# Fitting an antibody to a molybdopterin synthase sulfur carrier

Exposed hydrophobic side chains, polar groups and a glycine-rich tail make different demands on a binder, which must cover the nonpolar surface while compensating the polar atoms for the water they lose. All three meet at this site on the molybdopterin synthase sulfur carrier subunit from Chloroflexota. The structures and outcomes described here come from prediction rather than experiment.

Target sequence: MDAQTHTLTIRLFANLKEKAGTDCLTLEVPLTCTVNGLRTRLKHDYPAIAFQLNKVLYTVNGGQVFISDEVLPLNSEVSILPPFGGG

Starting antibody Fv: VH: EVKLEESGGGLVQPGGSMKLSCVASGFDLYDYPLNWVRQSPEKGLEWVAEITDPDKNGGTHYAESVKGRFTISRDDSKSSVYLQMNNLRPEDTGIYYCTRLPNSLEAYWGQGTLVTVSA VL: DIVLTQSPASLAVSLGQRATISCRASESIDYFGFKLMNWFQQKPGQPPKLLIYSAKKLASGVPARFSGSGSGTDFSLNIHPMEEDDIAMYFCQQSTRYPVTFGGGTKLEIK

Numbering is sequential along each chain. Binder residues carry HC or LC, for heavy or light chain, and unprefixed residues belong to the target. Initially, HC CDR1 meets the helical residues F51, N54 and K55, HC CDR3 lies against Y58, F66 and I67, and LC CDR1 covers F13, L57, L81 and P82.

## HC P102D and LC T96V

The mutant combining HC P102D with LC T96V ranks lower than the starting design, which remains the running best. HC P102 rests against F66, whereas LC T96 has no consistent partner. Aspartate plausibly suits an aromatic face less well than proline does, but the mutant cannot be placed reliably, and neither replacement is isolated.

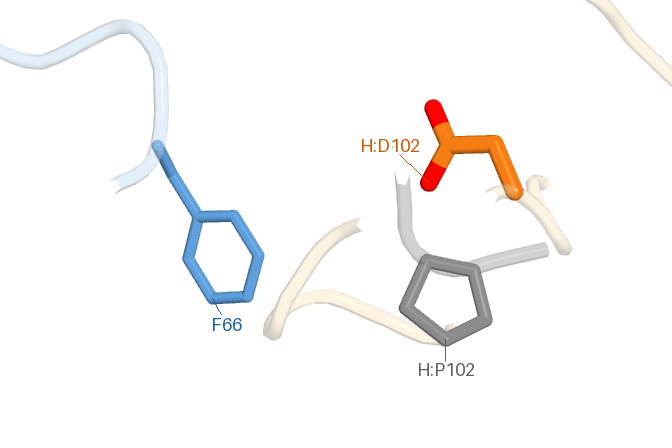
HC P102D is shown beside F66, with the old side chain gray, the new one orange and the target blue. In every panel, a dashed line is a polar contact in that particular model; the text follows the consensus of the predictions, so the two can differ.

## HC L101V and LC T96V

With HC L101V and LC T96V, computed binding goes down, and the pair is dropped. Neither original residue steadily touches the target, and no trustworthy complex emerges for the mutant, so contacts do not explain the decline.

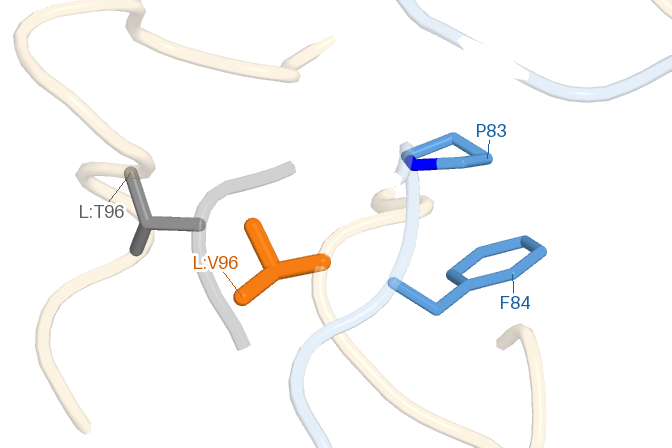
LC T96V is shown with target residues P83 and F84.

## HC S104V and HC E106W

Pairing HC S104V with HC E106W gives a far poorer predicted binder, so the starting design stands. HC S104 hydrogen-bonds to the backbone of N54 and I67 and nestles against K55 and Y58, while HC E106 leans on F66. Valine lacks a hydroxyl and tryptophan needs much more room. Either could disrupt CDR3, although the mutant's orientation is too uncertain to tell.

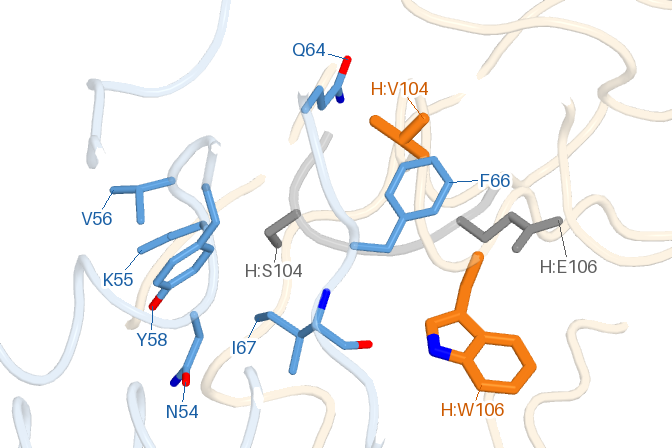
HC S104V and HC E106W are laid onto the earlier pose, near N54, K55, Y58, F66 and I67.

## HC P33Q and LC S95W

HC P33Q with LC S95W is predicted to impair binding severely, and neither is kept. HC P33 originally touches K55, and LC S95 touches F84. Larger side chains may crowd these contacts, but no dependable model of the mutant complex confirms this.

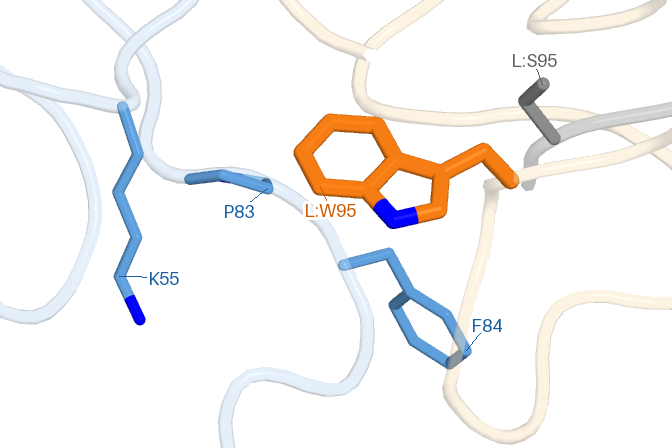
LC S95W is shown with K55, P83 and F84.

## HC T52D and LC F34L

Predicted affinity is higher with HC T52D and LC F34L, and this mutant becomes the running best. LC L34 covers T59 and L81 as phenylalanine did, suggesting that an aliphatic group suffices. HC T52 only grazes K55, and the aspartate replacing it finds no steady partner here. LC Y31 also loses its packing against P82, so the contacts leave the gain unexplained.

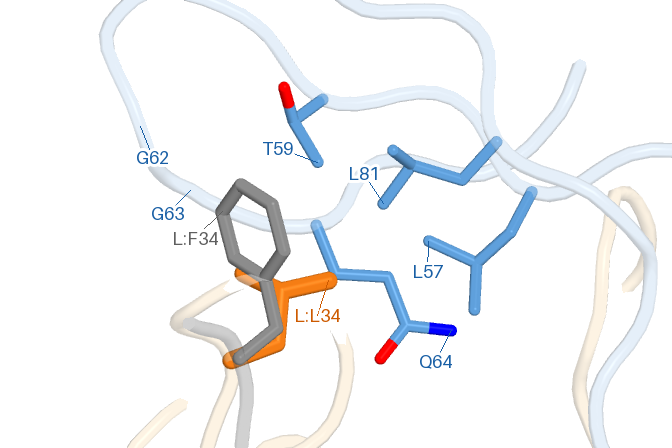
LC F34L is shown among L57, T59, Q64 and L81.

## LC T96V

LC T96V alone leaves computed binding essentially unchanged and is not adopted. Threonine brushes F84, and the similarly sized valine brushes F84 and G85. Elsewhere, HC E50 and HC L101 gain tail contacts while HC Y32 leaves N54. This tolerance suggests that HC P102D and HC L101V drive the earlier declines, although the background now differs.

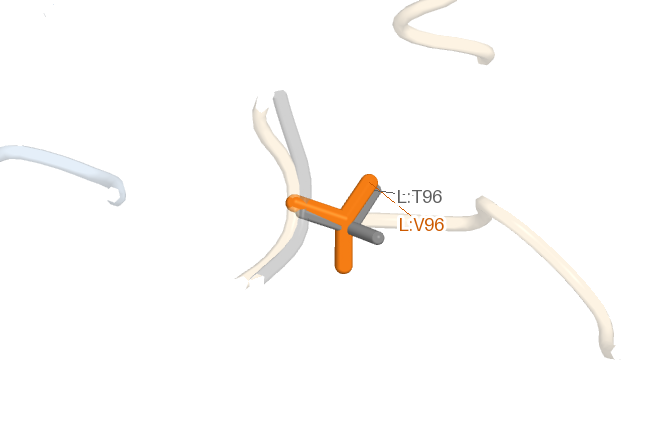
LC T96V is shown with no target residue close enough to draw.

## HC D53H and HC S104T

The mutant carrying HC D53H and HC S104T ranks about level with the running best, which is retained. HC D53 forms a salt bridge with K55, whereas histidine lies against F51. Threonine preserves the hydrogen bonds to N54 and I67 and the contact with Y58, so its hydroxyl appears to stand in for serine's. Opposing effects of the two replacements could also cancel.

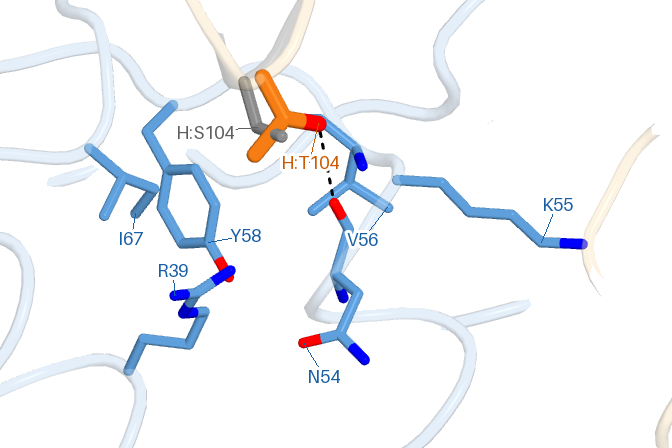
HC S104T is shown with N54, K55, V56, Y58 and I67.

## LC Y98Q

LC Y98Q is predicted to improve binding and is carried forward. In this CDR3 position, tyrosine simply rests on G85. Glutamine hydrogen-bonds to the G85 backbone and reaches F84 and G87, while HC W47 and HC E50 gain packing against the tail. Glycines leave their peptide groups accessible, so a flexible amide probably suits them better than a bulky ring.

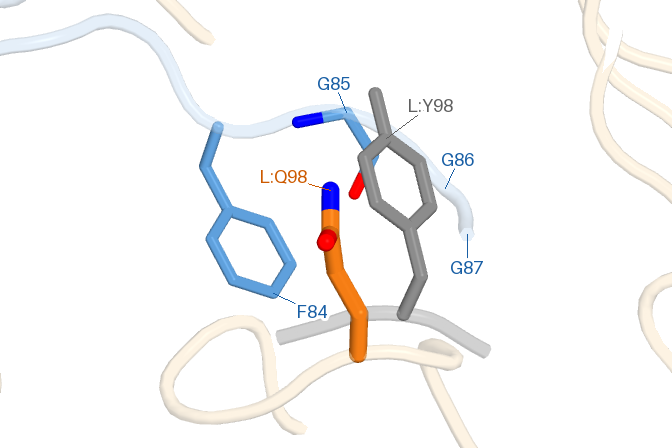
LC Y98Q is shown beside F84, G85, G86 and G87.

## LC P99F

Computed binding goes down with LC P99F, which is discarded. Proline skims G86 and G87, and phenylalanine only skims G85. Nearby, HC E50 and HC H61 lose packing against the tail, and HC N103 loses its hydrogen bond to the F84 backbone. Proline may hold the loop in a shape that accommodates the tail.

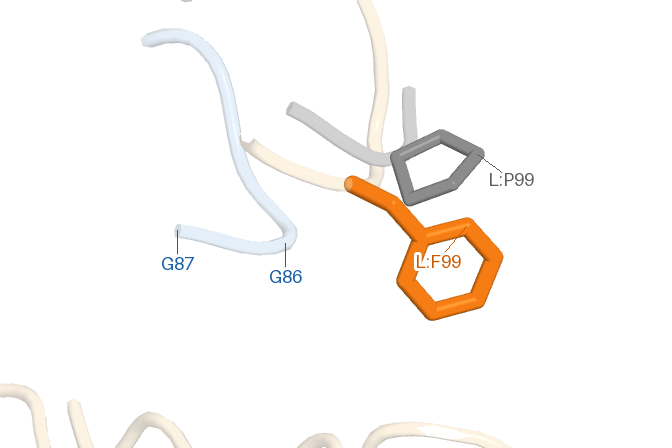
LC P99F is shown with G86 and G87.

## HC E50R and LC L36N

HC E50R together with LC L36N ranks far lower, leaving the running best in place. HC E50 touches G85 and hydrogen-bonds to the G86 backbone, while LC L36 lightly meets L57 and Q64. Arginine's side chain cannot accept that bond, and asparagine brings polarity near a target leucine. Both explanations are tentative, since the mutant finds no convincing placement.

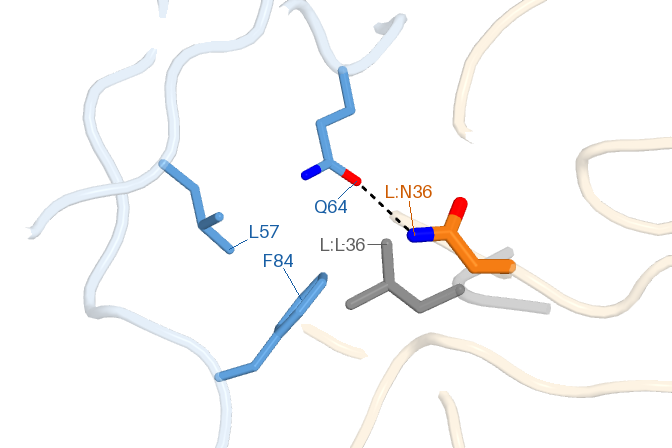
LC L36N is shown with L57, Q64 and F84.

## LC F32Y and LC K57R

LC F32Y and LC K57R yield a better predicted binder, the new running best. Tyrosine keeps the ring's contacts with F13, L81 and P82. Where lysine scarcely reaches Q64, arginine lies along G63 and Q64 and hydrogen-bonds to the Q64 backbone. Elsewhere, LC Q98 gains packing on G85 and HC L105 leaves I67. The broad guanidinium group offers a plausible explanation, but neither replacement is tested alone.

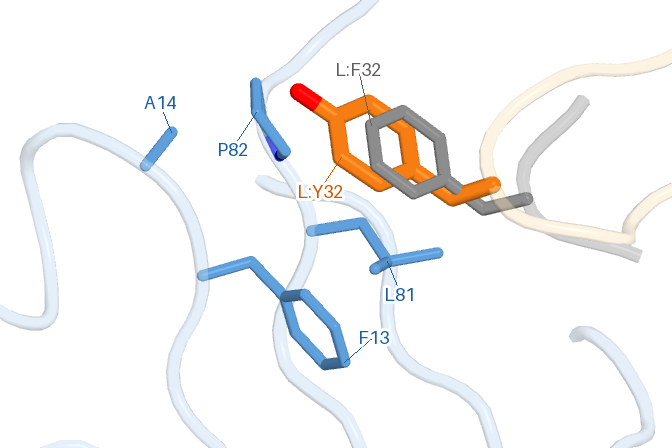
LC F32Y is shown against F13, A14, L81 and P82.

## HC K56S

Predicted affinity holds roughly steady with HC K56S, which is not retained. The lysine has no lasting target contact, whereas serine hydrogen-bonds to K55, and HC Y32 gains a bond to N54. These gains may be offset, because HC Y30 leaves F51 and HC D52 loses the salt bridge it now makes with K55 in the running best.

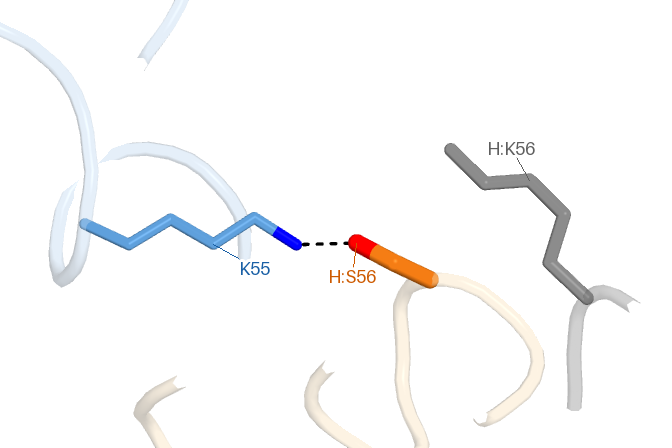
HC K56S is shown near K55, with the old binder laid onto the new pose.

## HC P33E and HC S104G

With HC P33E and HC S104G, computed binding goes down sharply, and both are set aside. Glutamate exchanges proline's packing on K55 for a salt bridge. Glycine keeps the backbone bond to I67 but gives up serine's contacts with N54, K55, V56 and Y58. HC D31 also loses its bond to N54, and HC K56 approaches the like-charged K55. The new ion pair apparently cannot compensate.

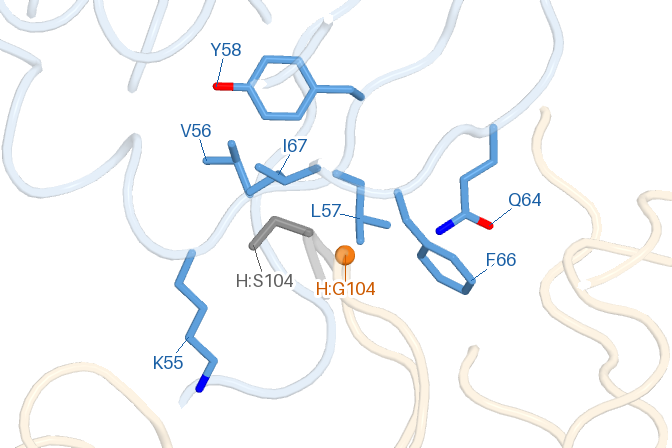
HC S104G is shown with K55, V56, Y58, F66 and I67.

## HC P33E

On its own, HC P33E makes a poorer predicted binder than the running best and is rejected. Proline sits against K55, but glutamate hardly touches it and forms no salt bridge. The decline is milder than with HC S104G present, implying that removing the serine side chain carries its own cost.

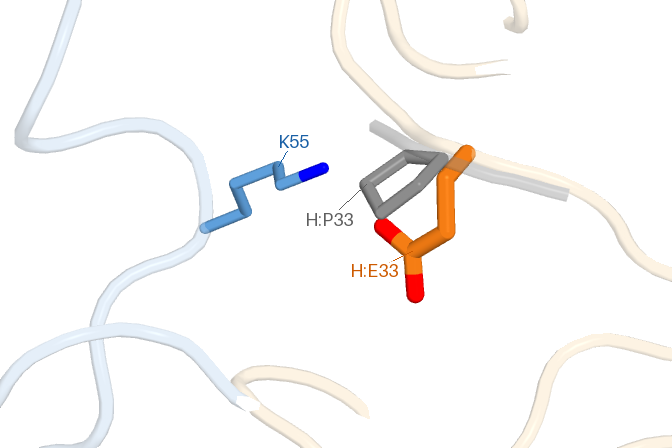
HC P33E is shown beside K55.

## HC Y30K

The HC Y30K mutant ranks lower and is not kept. Tyrosine lies against F51, whereas lysine has no stable partner. HC Y32 shifts from K55 toward R39 and N54, and HC S104 loses its backbone bond to V56. An aromatic ring probably covers F51 better than a flexible, charged chain.

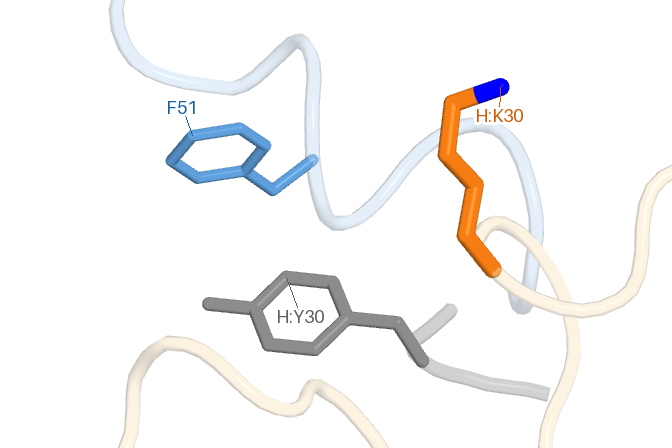
HC Y30K is shown beside F51.

## The final design and what the target favors

The overall best carries HC T52D with LC F32Y, F34L, K57R and Y98Q. It ranks far higher than the starting design, and its interface is predicted with moderate confidence.

Final sequence: VH: EVKLEESGGGLVQPGGSMKLSCVASGFDLYDYPLNWVRQSPEKGLEWVAEIDDPDKNGGTHYAESVKGRFTISRDDSKSSVYLQMNNLRPEDTGIYYCTRLPNSLEAYWGQGTLVTVSA VL: DIVLTQSPASLAVSLGQRATISCRASESIDYYGLKLMNWFQQKPGQPPKLLIYSAKRLASGVPARFSGSGSGTDFSLNIHPMEEDDIAMYFCQQSTRQPVTFGGGTKLEIK

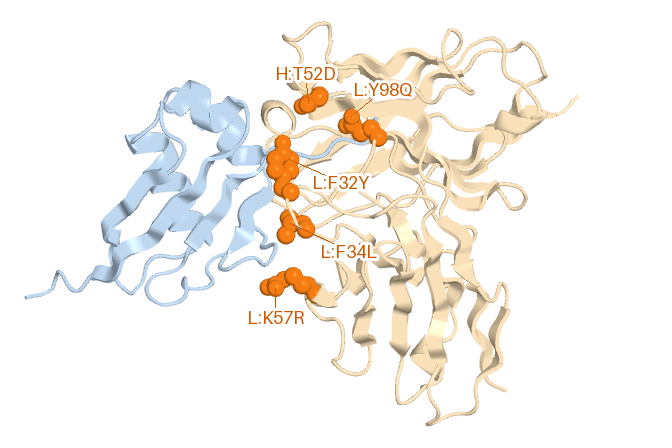
The final complex shows the target in pale blue, the binder in pale orange and the replaced side chains as orange spheres.

The predictions favor nonpolar cover for the hydrophobic patches: aromatic HC Y30 on F51, LC Y31 on L57 and F84, LC Y32 on F13, L81 and P82, aliphatic LC L34 on L81, and HC P102 on F66. Around K55, they favor compact HC P33 and a small hydroxyl side chain at HC 104 that bonds to the target backbone. Other exposed backbone appears best served by LC R57 at Q64, and by LC Q98 and HC E50 along the glycine tail, with LC P99 retained. HC D52, LC Y32, LC L34 and LC R57 are supported only as members of pairs.

The predictions disfavor lysine at HC 30, glutamate at HC 33 and phenylalanine at LC 99. Less directly, paired mutants caution against removing the HC 104 hydroxyl, shortening HC L101, charging HC 102, reversing the charge at HC 50, making LC 36 polar, or placing tryptophan at HC 106 or LC 95.